The binding site on bile acid 7-alpha dehydratase, a bacterial enzyme, poses a problem of mixed chemistry. A binder has to satisfy the exposed backbone of a strand, cover the hydrophobic side chains of a neighboring helix, and accommodate loops bearing both positive and negative charges. All the structures and outcomes here come from computation, and none has been tested in the laboratory.

Target sequence: MAFDLEAAEQIRQQKAKYCRYVDTKQFDAWEGIFKPDAKITFYNLDNSVMAEFNSIAELSAMSRRLFANAQTIHQTHNSEIEFKSATEATAIWSMEDWHIYAAKDGNPSKTMHGYGFYHEKWERINNDWRLARLELRRNILTYT

Starting nanobody, numbered sequentially rather than by an antibody scheme: EVQLVESGGGLVQAGGSLRLSCVASGIILSRGTNAWYRQPPGNERDWVATIILDVTMYADSVKGRFTVSRDNAKNTLYLQMNSLEPEDTATYYCWDSEKDIWGQGTLVTVSS

Predicted complex (target, then binder):
Amino acid sequence: MAFDLEAAEQIRQQKAKYCRYVDTKQFDAWEGIFKPDAKITFYNLDNSVMAEFNSIAELSAMSRRLFANAQTIHQTHNSEIEFKSATEATAIWSMEDWHIYAAKDGNPSKTMHGYGFYHEKWERINNDWRLARLELRRNILTYT
Amino acid sequence: EVQLVESGGGLVQAGGSLRLSCVASGIILSRGTNAWYRQPPGNERDWVATIILDVTMYADSVKGRFTVSRDNAKNTLYLQMNSLEPEDTATYYCWDSEKDIWGQGTLVTVSS
């Protein structure tokens, strides 16, 4: 099938909103980017699993707690989007993120800086593209 | 020198409980991300639980039964395992992200 430029732009805007919503703590809006039963996996540098979530509700509950005392910035670029059908796409993004966690309850302040790739599956539901699968695989990850 | 030492493994009947400990030396656990993994006999190492700061995350297979915690004063990571099942039989390893270091493991055997 021909590459759907309008759908690709919609996916790019959804991913931009993903980054902005989570970084500005707009968690209700952030959740709306995902399918409710989305599967999310974050990996360590050695490809062992850092964490898995089988719904956006689970991921959001963790993220709300973790980021309550943090400043974050996620940036994505170099999207590679492939349409499997009119309603199903995959995407690969280069990404960088910074997380600055304030000291709390005997835990010192901590900065995390990473570079890697998101590997994603997007599904179109009623003209809205929603994230169905998200993997984050960092190639560089520094704690300070 | 940097070490992680797991303990608390053993033989337990199904439905029972065990508490694993991972004592760190030469590294401060609270600076990093800490996790438990397990390796069933003849299989790959599987993720069990992660703690970042005071936030915990669990594999589906252990959710509701296992609890990870960290005592920063003792520099010790814990895994409380309740309602154990034979499928939980494995060598359990703790891990720390700052030095990318693994412990030696502690064997948990759950009999039916």

At the outset, framework residues Tyr37 and Trp47, with Thr50 of CDR2, hydrogen-bond to the target's backbone at Val49 and Met50. The binder's Ile52, Val55 and Met57 rest against the helix carrying Met62, Arg65 and Leu66, while CDR1 and CDR3 reach the target's Lys110 and Tyr143, respectively. This design is the first lead. Every swap is made in the binder and judged against the current lead.

## Round 1: Gly32Ala and Val55Trp

Pairing Gly32Ala in CDR1 with Val55Trp in CDR2 is computed to be strongly unfavorable. In the lead, Gly32 makes a backbone hydrogen bond to the target's Lys110, and Val55 sits against its Met62, Arg65 and Leu66. The variant cannot be placed reliably. Added bulk could be the trouble at either position, and the two effects cannot be separated.

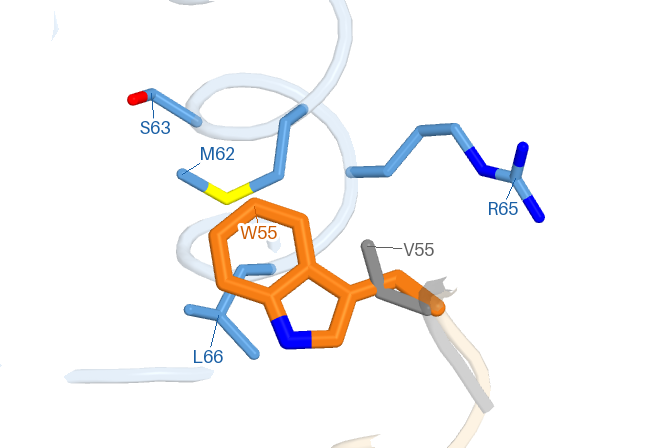
Val55Trp, with the variant laid onto the earlier pose, beside target Met62, Arg65 and Leu66 (old side chain gray, new one orange, target residues blue). Dashes in these pictures mark polar contacts in a single prediction; the discussion ignores those that don't recur across predictions.

## Round 2: Ser30Asp

Ser30Asp in CDR1 is computed to be favorable and becomes the current lead. Serine only grazes the target's Gly106 to Pro108, and aspartate is similarly peripheral, near Asn107 and Lys110.

The larger changes are nearby. The binder's Arg31 gains a hydrogen bond to the backbone of target Ala102 and packing against Asn107, and its Leu53 reaches target Leu66. Binder Asp54 no longer sits close to the like-charged target Asp105, though Arg70 gives up its bond to target Asn107. The benefit may therefore come from the loops settling differently.

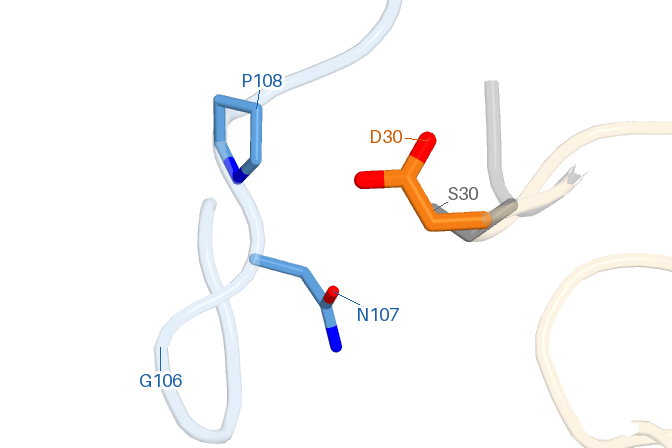
Ser30Asp beside target Gly106, Asn107 and Pro108.

## Round 3: Asp54Ile

The computed effect of Asp54Ile in CDR2 is strongly unfavorable. Aspartate forms a salt bridge with Lys104 on a target loop, whereas isoleucine finds no lasting partner. Losing the charge pair with nothing in return is the likely cost.

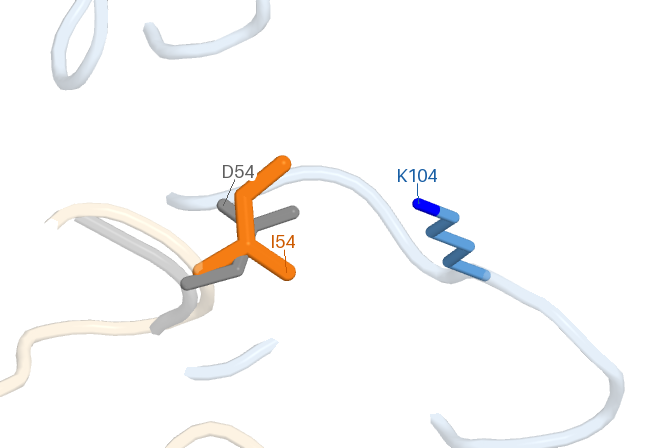
Asp54Ile beside target Lys104.

## Round 4: Val55Ile

Val55Ile adds one carbon in CDR2 and is computed to be unfavorable. Both side chains lie against the target's Arg65 and Leu66. However, the Arg31 and Leu53 contacts gained in round 2 disappear, and Asp54 again approaches target Asp105. Binder Thr33 gains a hydrogen bond to target Tyr143. A snug fit against the helix may mean that even slight growth displaces the loops.

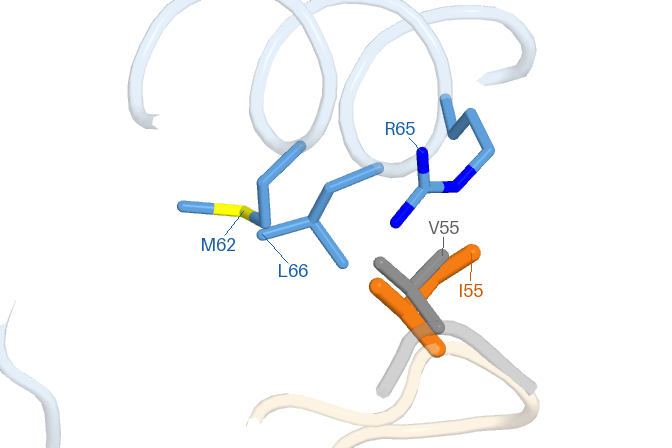
Val55Ile beside target Met62, Arg65 and Leu66.

## Round 5: Gly32Ser and Asp54Arg

Together, Gly32Ser and Asp54Arg are computed to be highly unfavorable. The lead's Gly32 just brushes target Lys110 and its Asp54 pairs with Lys104, but the variant has no dependable binding position. Arginine facing lysine could be repulsive, although the loss of glycine's flexibility may also contribute.

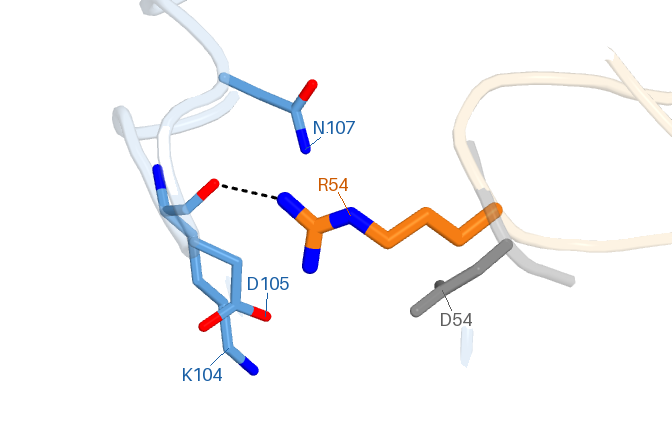
Asp54Arg beside target Lys104, Asp105 and Asn107.

## Round 6: Thr50Ser

Small as it is, Thr50Ser in CDR2 is computed to be strongly unfavorable. Serine keeps the hydrogen bond to the backbone of target Met50. The Arg31 and Leu53 contacts from round 2 are lost, while binder Asp30 gains a backbone bond to target Lys110. These shifts do not explain so large a penalty. Threonine's methyl group may help hold the local structure in place.

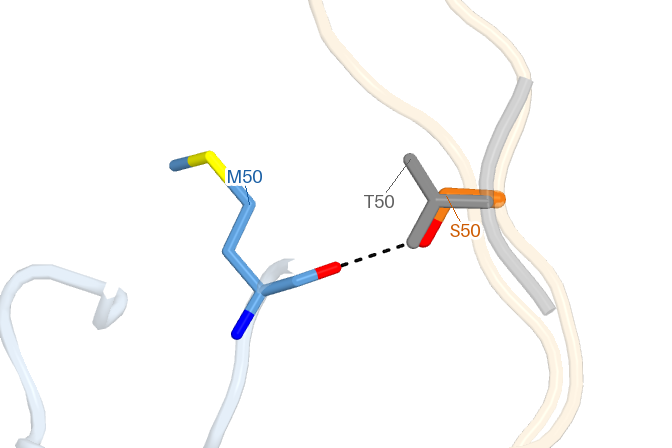
Thr50Ser beside target Met50.

## Round 7: Arg31Leu

In CDR1, Arg31Leu is computed to be unfavorable. Arginine bonds to the target's backbone at Ala102 and Pro108 and lies along Asn107, while leucine merely skims Lys110 and Tyr143. New contacts from binder Asp30, Thr33 and Leu53 apparently do not make up for leaving that target loop.

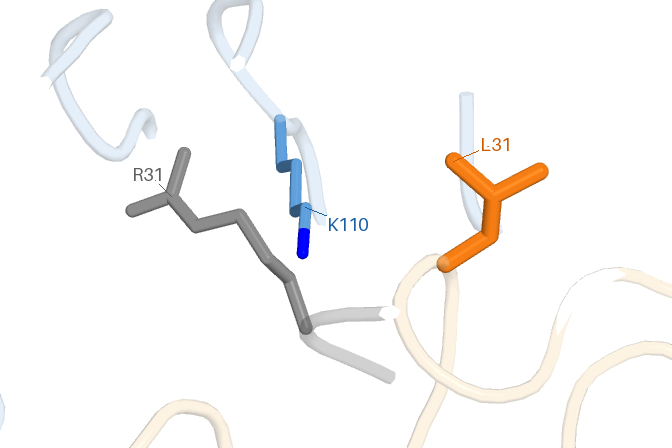
Arg31Leu beside target Lys110, with the old binder laid onto the new pose.

## Round 8: Leu53Tyr

An unfavorable result is computed for Leu53Tyr in CDR2. Leucine spans the target's Leu66 and Tyr101. Tyrosine keeps Tyr101 but trades Leu66 for Lys110, and binder Arg31 loses its contacts with target Ala102 and Asn107. The longer, rigid ring may suit this space less well than a compact aliphatic group.

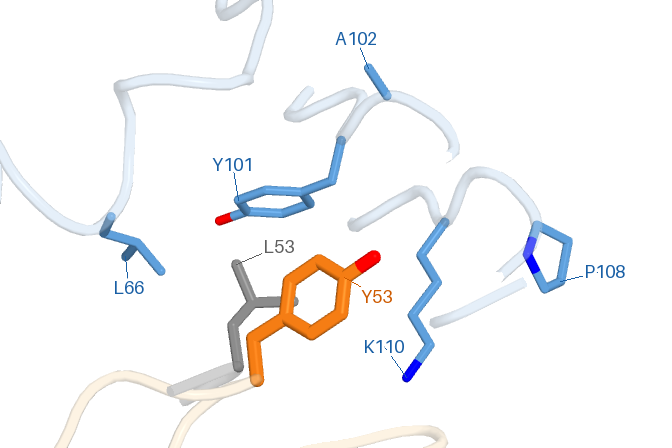
Leu53Tyr among target Leu66, Tyr101, Ala102, Pro108 and Lys110.

## Round 9: Asp54Asn

Asp54Asn is computed to be unfavorable by a wide margin. Asparagine has nearly the shape of aspartate without its charge, and the salt bridge to target Lys104 gives way to no stable contact. Binder Arg31 and Tyr37 also lose contacts. This suggests that in the current lead the charge matters more than polarity or shape alone.

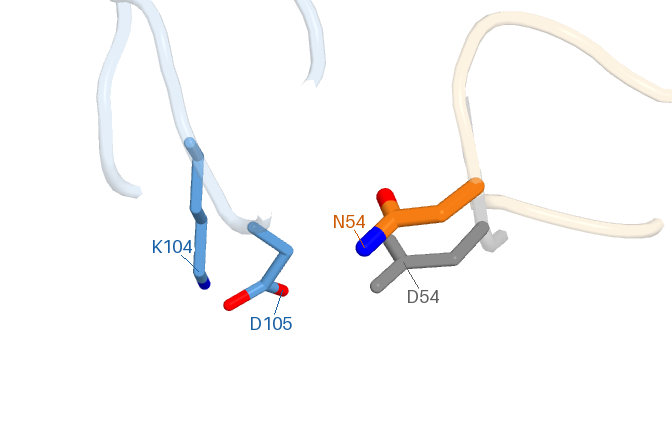
Asp54Asn beside target Lys104 and Asp105.

## Round 10: Asp54Tyr

Asp54Tyr is computed to be unfavorable, though less severely than the earlier swaps at this position. The salt bridge is replaced by glancing contacts with the target's Arg65, Leu66, Asn69 and Lys104. The ring's reach may recover a little of what the charge supplied.

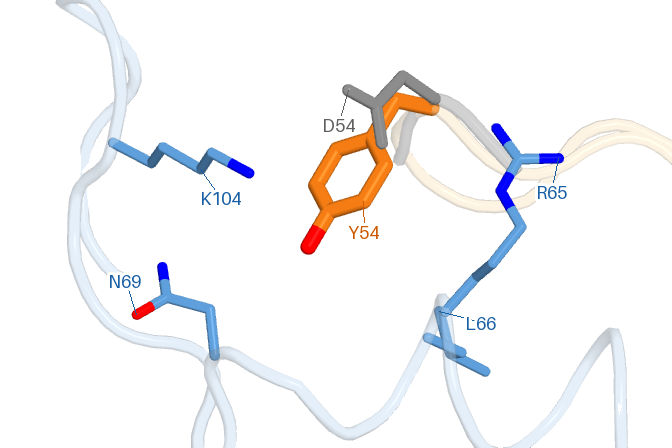
Asp54Tyr near target Arg65, Leu66, Asn69 and Lys104.

## Round 11: Glu98Ser

Glu98Ser in CDR3 is computed to be roughly neutral, so the current lead stays. Glutamate pairs with target Lys110 and rests on Tyr143, and serine holds neither. The round 2 contacts of Arg31 and Leu53 also go, while binder Thr33, Leu53 and Asp100 pick up target Tyr143, Lys110 and Asp46, respectively. This salt bridge appears dispensable, perhaps because other contacts compensate.

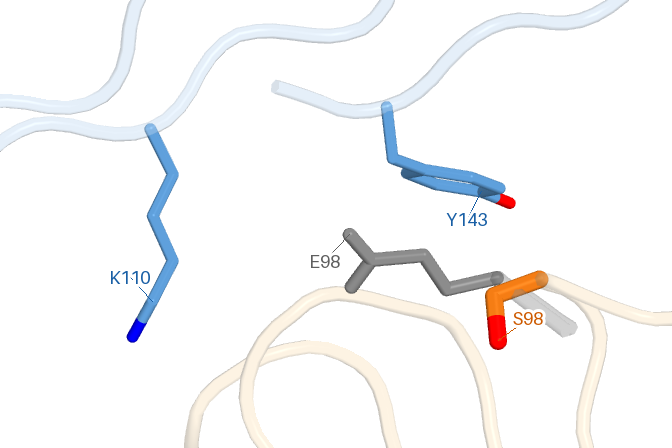
Glu98Ser beside target Lys110 and Tyr143.

## Round 12: Val55Arg

For Val55Arg, the computed outcome is strongly unfavorable. Valine nestles against the target's Arg65 and Leu66, but with arginine no trustworthy arrangement of the complex emerges. Crowding would fit the isoleucine result, and a positive charge beside Arg65 could add repulsion.

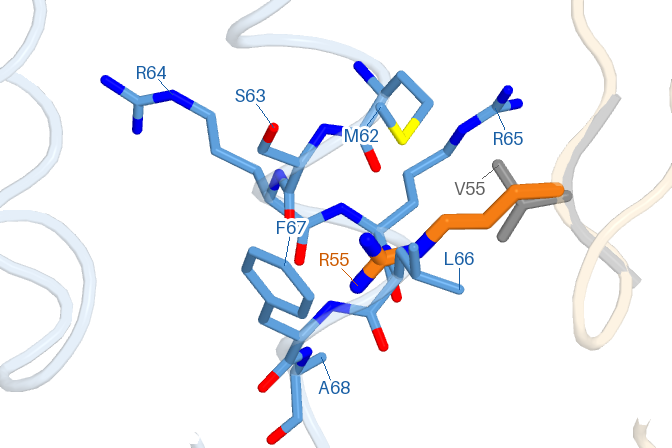
Val55Arg, with the variant laid onto the earlier pose, along the target's Met62 to Ala68.

## Round 13: Ile52Leu and Ser97Phe

Combining Ile52Leu in CDR2 with Ser97Phe in CDR3 is computed to be highly unfavorable. Leucine keeps isoleucine's contact with target Leu66. Phenylalanine gives up serine's hydrogen bond to target Tyr143 and lies against Leu45, Leu141 and Tyr143, while binder Tyr37 loses its packing on target Val49. The ring could be wedging the surfaces apart, but this round alone cannot assign the cost.

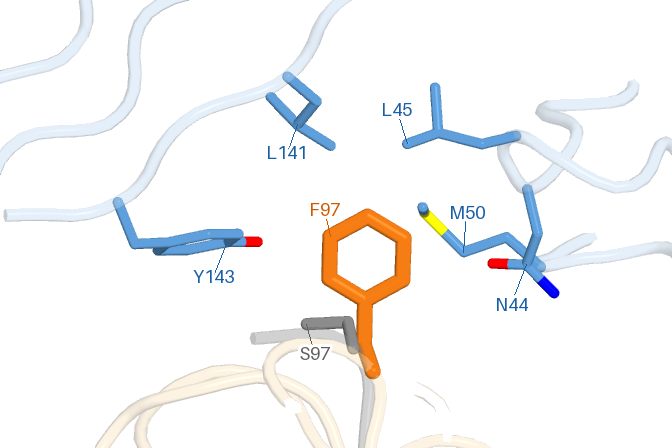
Ser97Phe among target Asn44, Leu45, Met50, Leu141 and Tyr143.

## Round 14: Arg31Tyr

Arg31Tyr is computed to make little difference and is not carried forward. Tyrosine drops arginine's bonds to the target's backbone at Ala102 and Pro108 but still lies against Asn107. Since leucine loses that packing too and fares worse, reaching the loop may count for more than bonding to it.

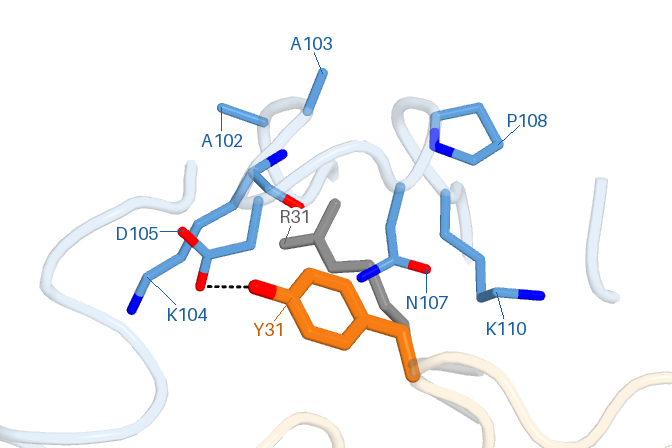
Arg31Tyr beside the target's Ala102 to Asp105, Asn107, Pro108 and Lys110.

## Round 15: Ile52Leu

On its own, Ile52Leu is computed to be about neutral, leaving the lead unchanged. Either isomer covers target Leu66. This points to Ser97Phe as the main liability in round 13. The round 2 contacts of Arg31 and Leu53 vanish again as others form with target Lys110 and Tyr143, so their loss alone is a weak explanation for earlier penalties.

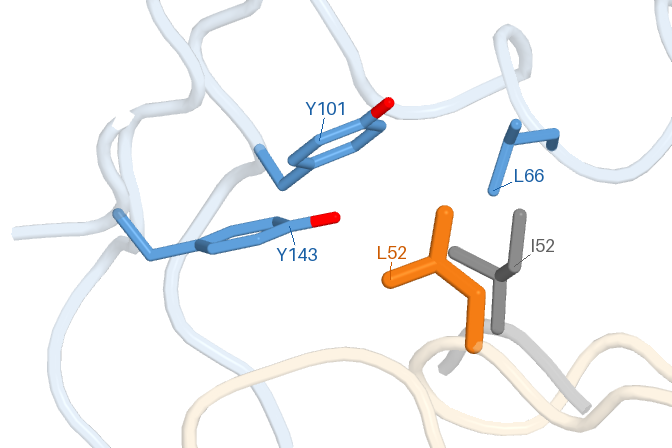
Ile52Leu near target Leu66, Tyr101 and Tyr143.

## Round 16: Asp54Glu and Ser97Gly

Asp54Glu with Ser97Gly is computed to be favorable, and both enter the current lead. Glutamate preserves the salt bridge to target Lys104 using a longer side chain. Glycine surrenders serine's hydrogen bond and packing with target Tyr143, leaving only a faint contact. Extra reach in CDR2 or extra room in CDR3 could be responsible, as neither swap is tested alone.

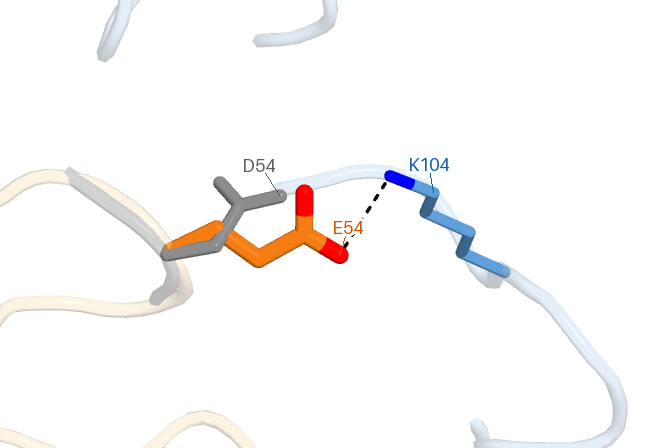
Asp54Glu beside target Lys104.

## Round 17: Asp100Ile

A favorable effect is computed for Asp100Ile in CDR3, which becomes the current lead. Aspartate sits close to the target's Asp46, like charge against like. Isoleucine removes that repulsion and packs against Leu45 and Asp46, a plausible source of the gain. Binder Thr33 and Tyr37 add hydrogen bonds to target Tyr143 and Ser48, and Thr50 now packs against target Met50. The bridge from Glu54 to target Lys104 is lost, so it is apparently not essential in this design.

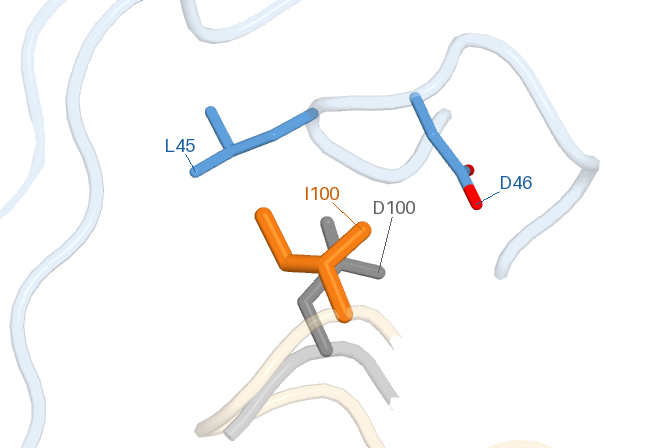
Asp100Ile beside target Leu45 and Asp46.

## Round 18: Leu53Arg

Leu53Arg is computed to be strongly unfavorable. Arginine keeps leucine's packing on target Tyr101 and adds backbone bonds to Ala102 and Pro108. Meanwhile, binder Thr50 loses its packing on target Met50, and Thr56 loses a backbone bond to target Arg65. As with tyrosine, a longer side chain may shift CDR2 away from better contacts.

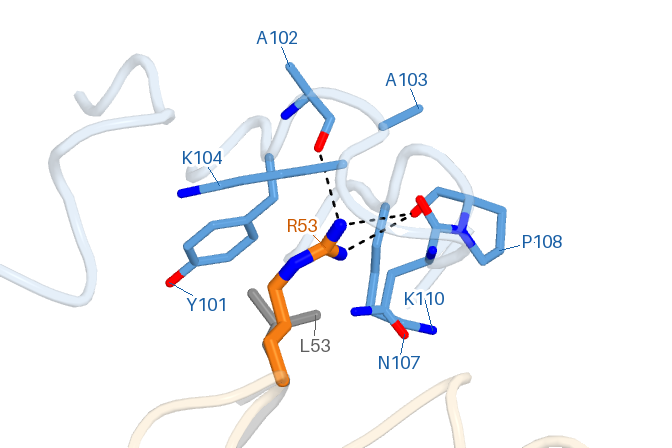
Leu53Arg beside the target's Tyr101 to Lys104, Asn107, Pro108 and Lys110.

## What the predictions favor

The best design overall comes from round 17 and carries Ser30Asp, Asp54Glu, Ser97Gly and Asp100Ile. It is computed to be far more favorable than the start, with a confidently predicted interface.

Final sequence: EVQLVESGGGLVQAGGSLRLSCVASGIILDRGTNAWYRQPPGNERDWVATIILEVTMYADSVKGRFTVSRDNAKNTLYLQMNSLEPEDTATYYCWDGEKIIWGQGTLVTVSS

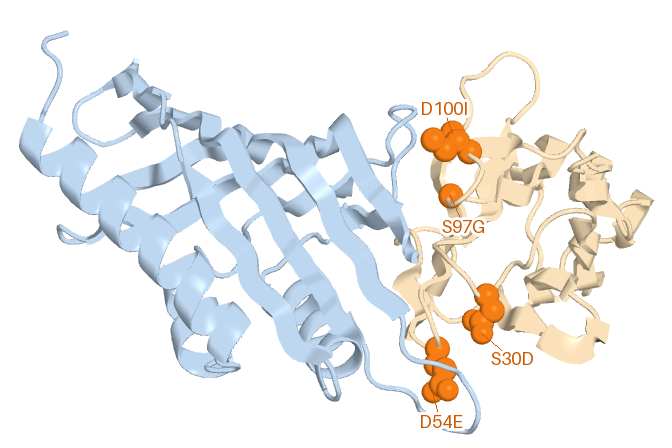
The whole final complex, with the target pale blue, the binder pale orange and the side chains that differ from the start as orange spheres.

Much of the modelled interface follows the target from Asn44 to Phe53. The binder's Tyr37, Trp47, Trp95 and Trp102 supply aromatic packing and hydrogen bonds there, although none is varied. Thr50 bonds to the strand's backbone and is clearly preferred to serine.

Against the target's helix and Tyr101, the predictions favor modest aliphatic side chains on the binder: isoleucine or leucine at 52, leucine at 53 and valine at 55, alongside the untested Met57. Larger replacements at 53 and 55 are best avoided, even when they add hydrogen bonds.

Near the target's Lys104 to Lys110 stretch, the predictions favor aspartate at binder position 30, arginine or tyrosine at 31, and an acid at 54, even though its salt bridge does not persist in the final model. Gly32 is the cautious choice, since it is replaced only in paired swaps that fare badly. In CDR3, they favor a small residue at 97 over a bulky ring, tolerate serine at 98, and prefer hydrophobic isoleucine at 100 to a negative charge facing the target's Asp46.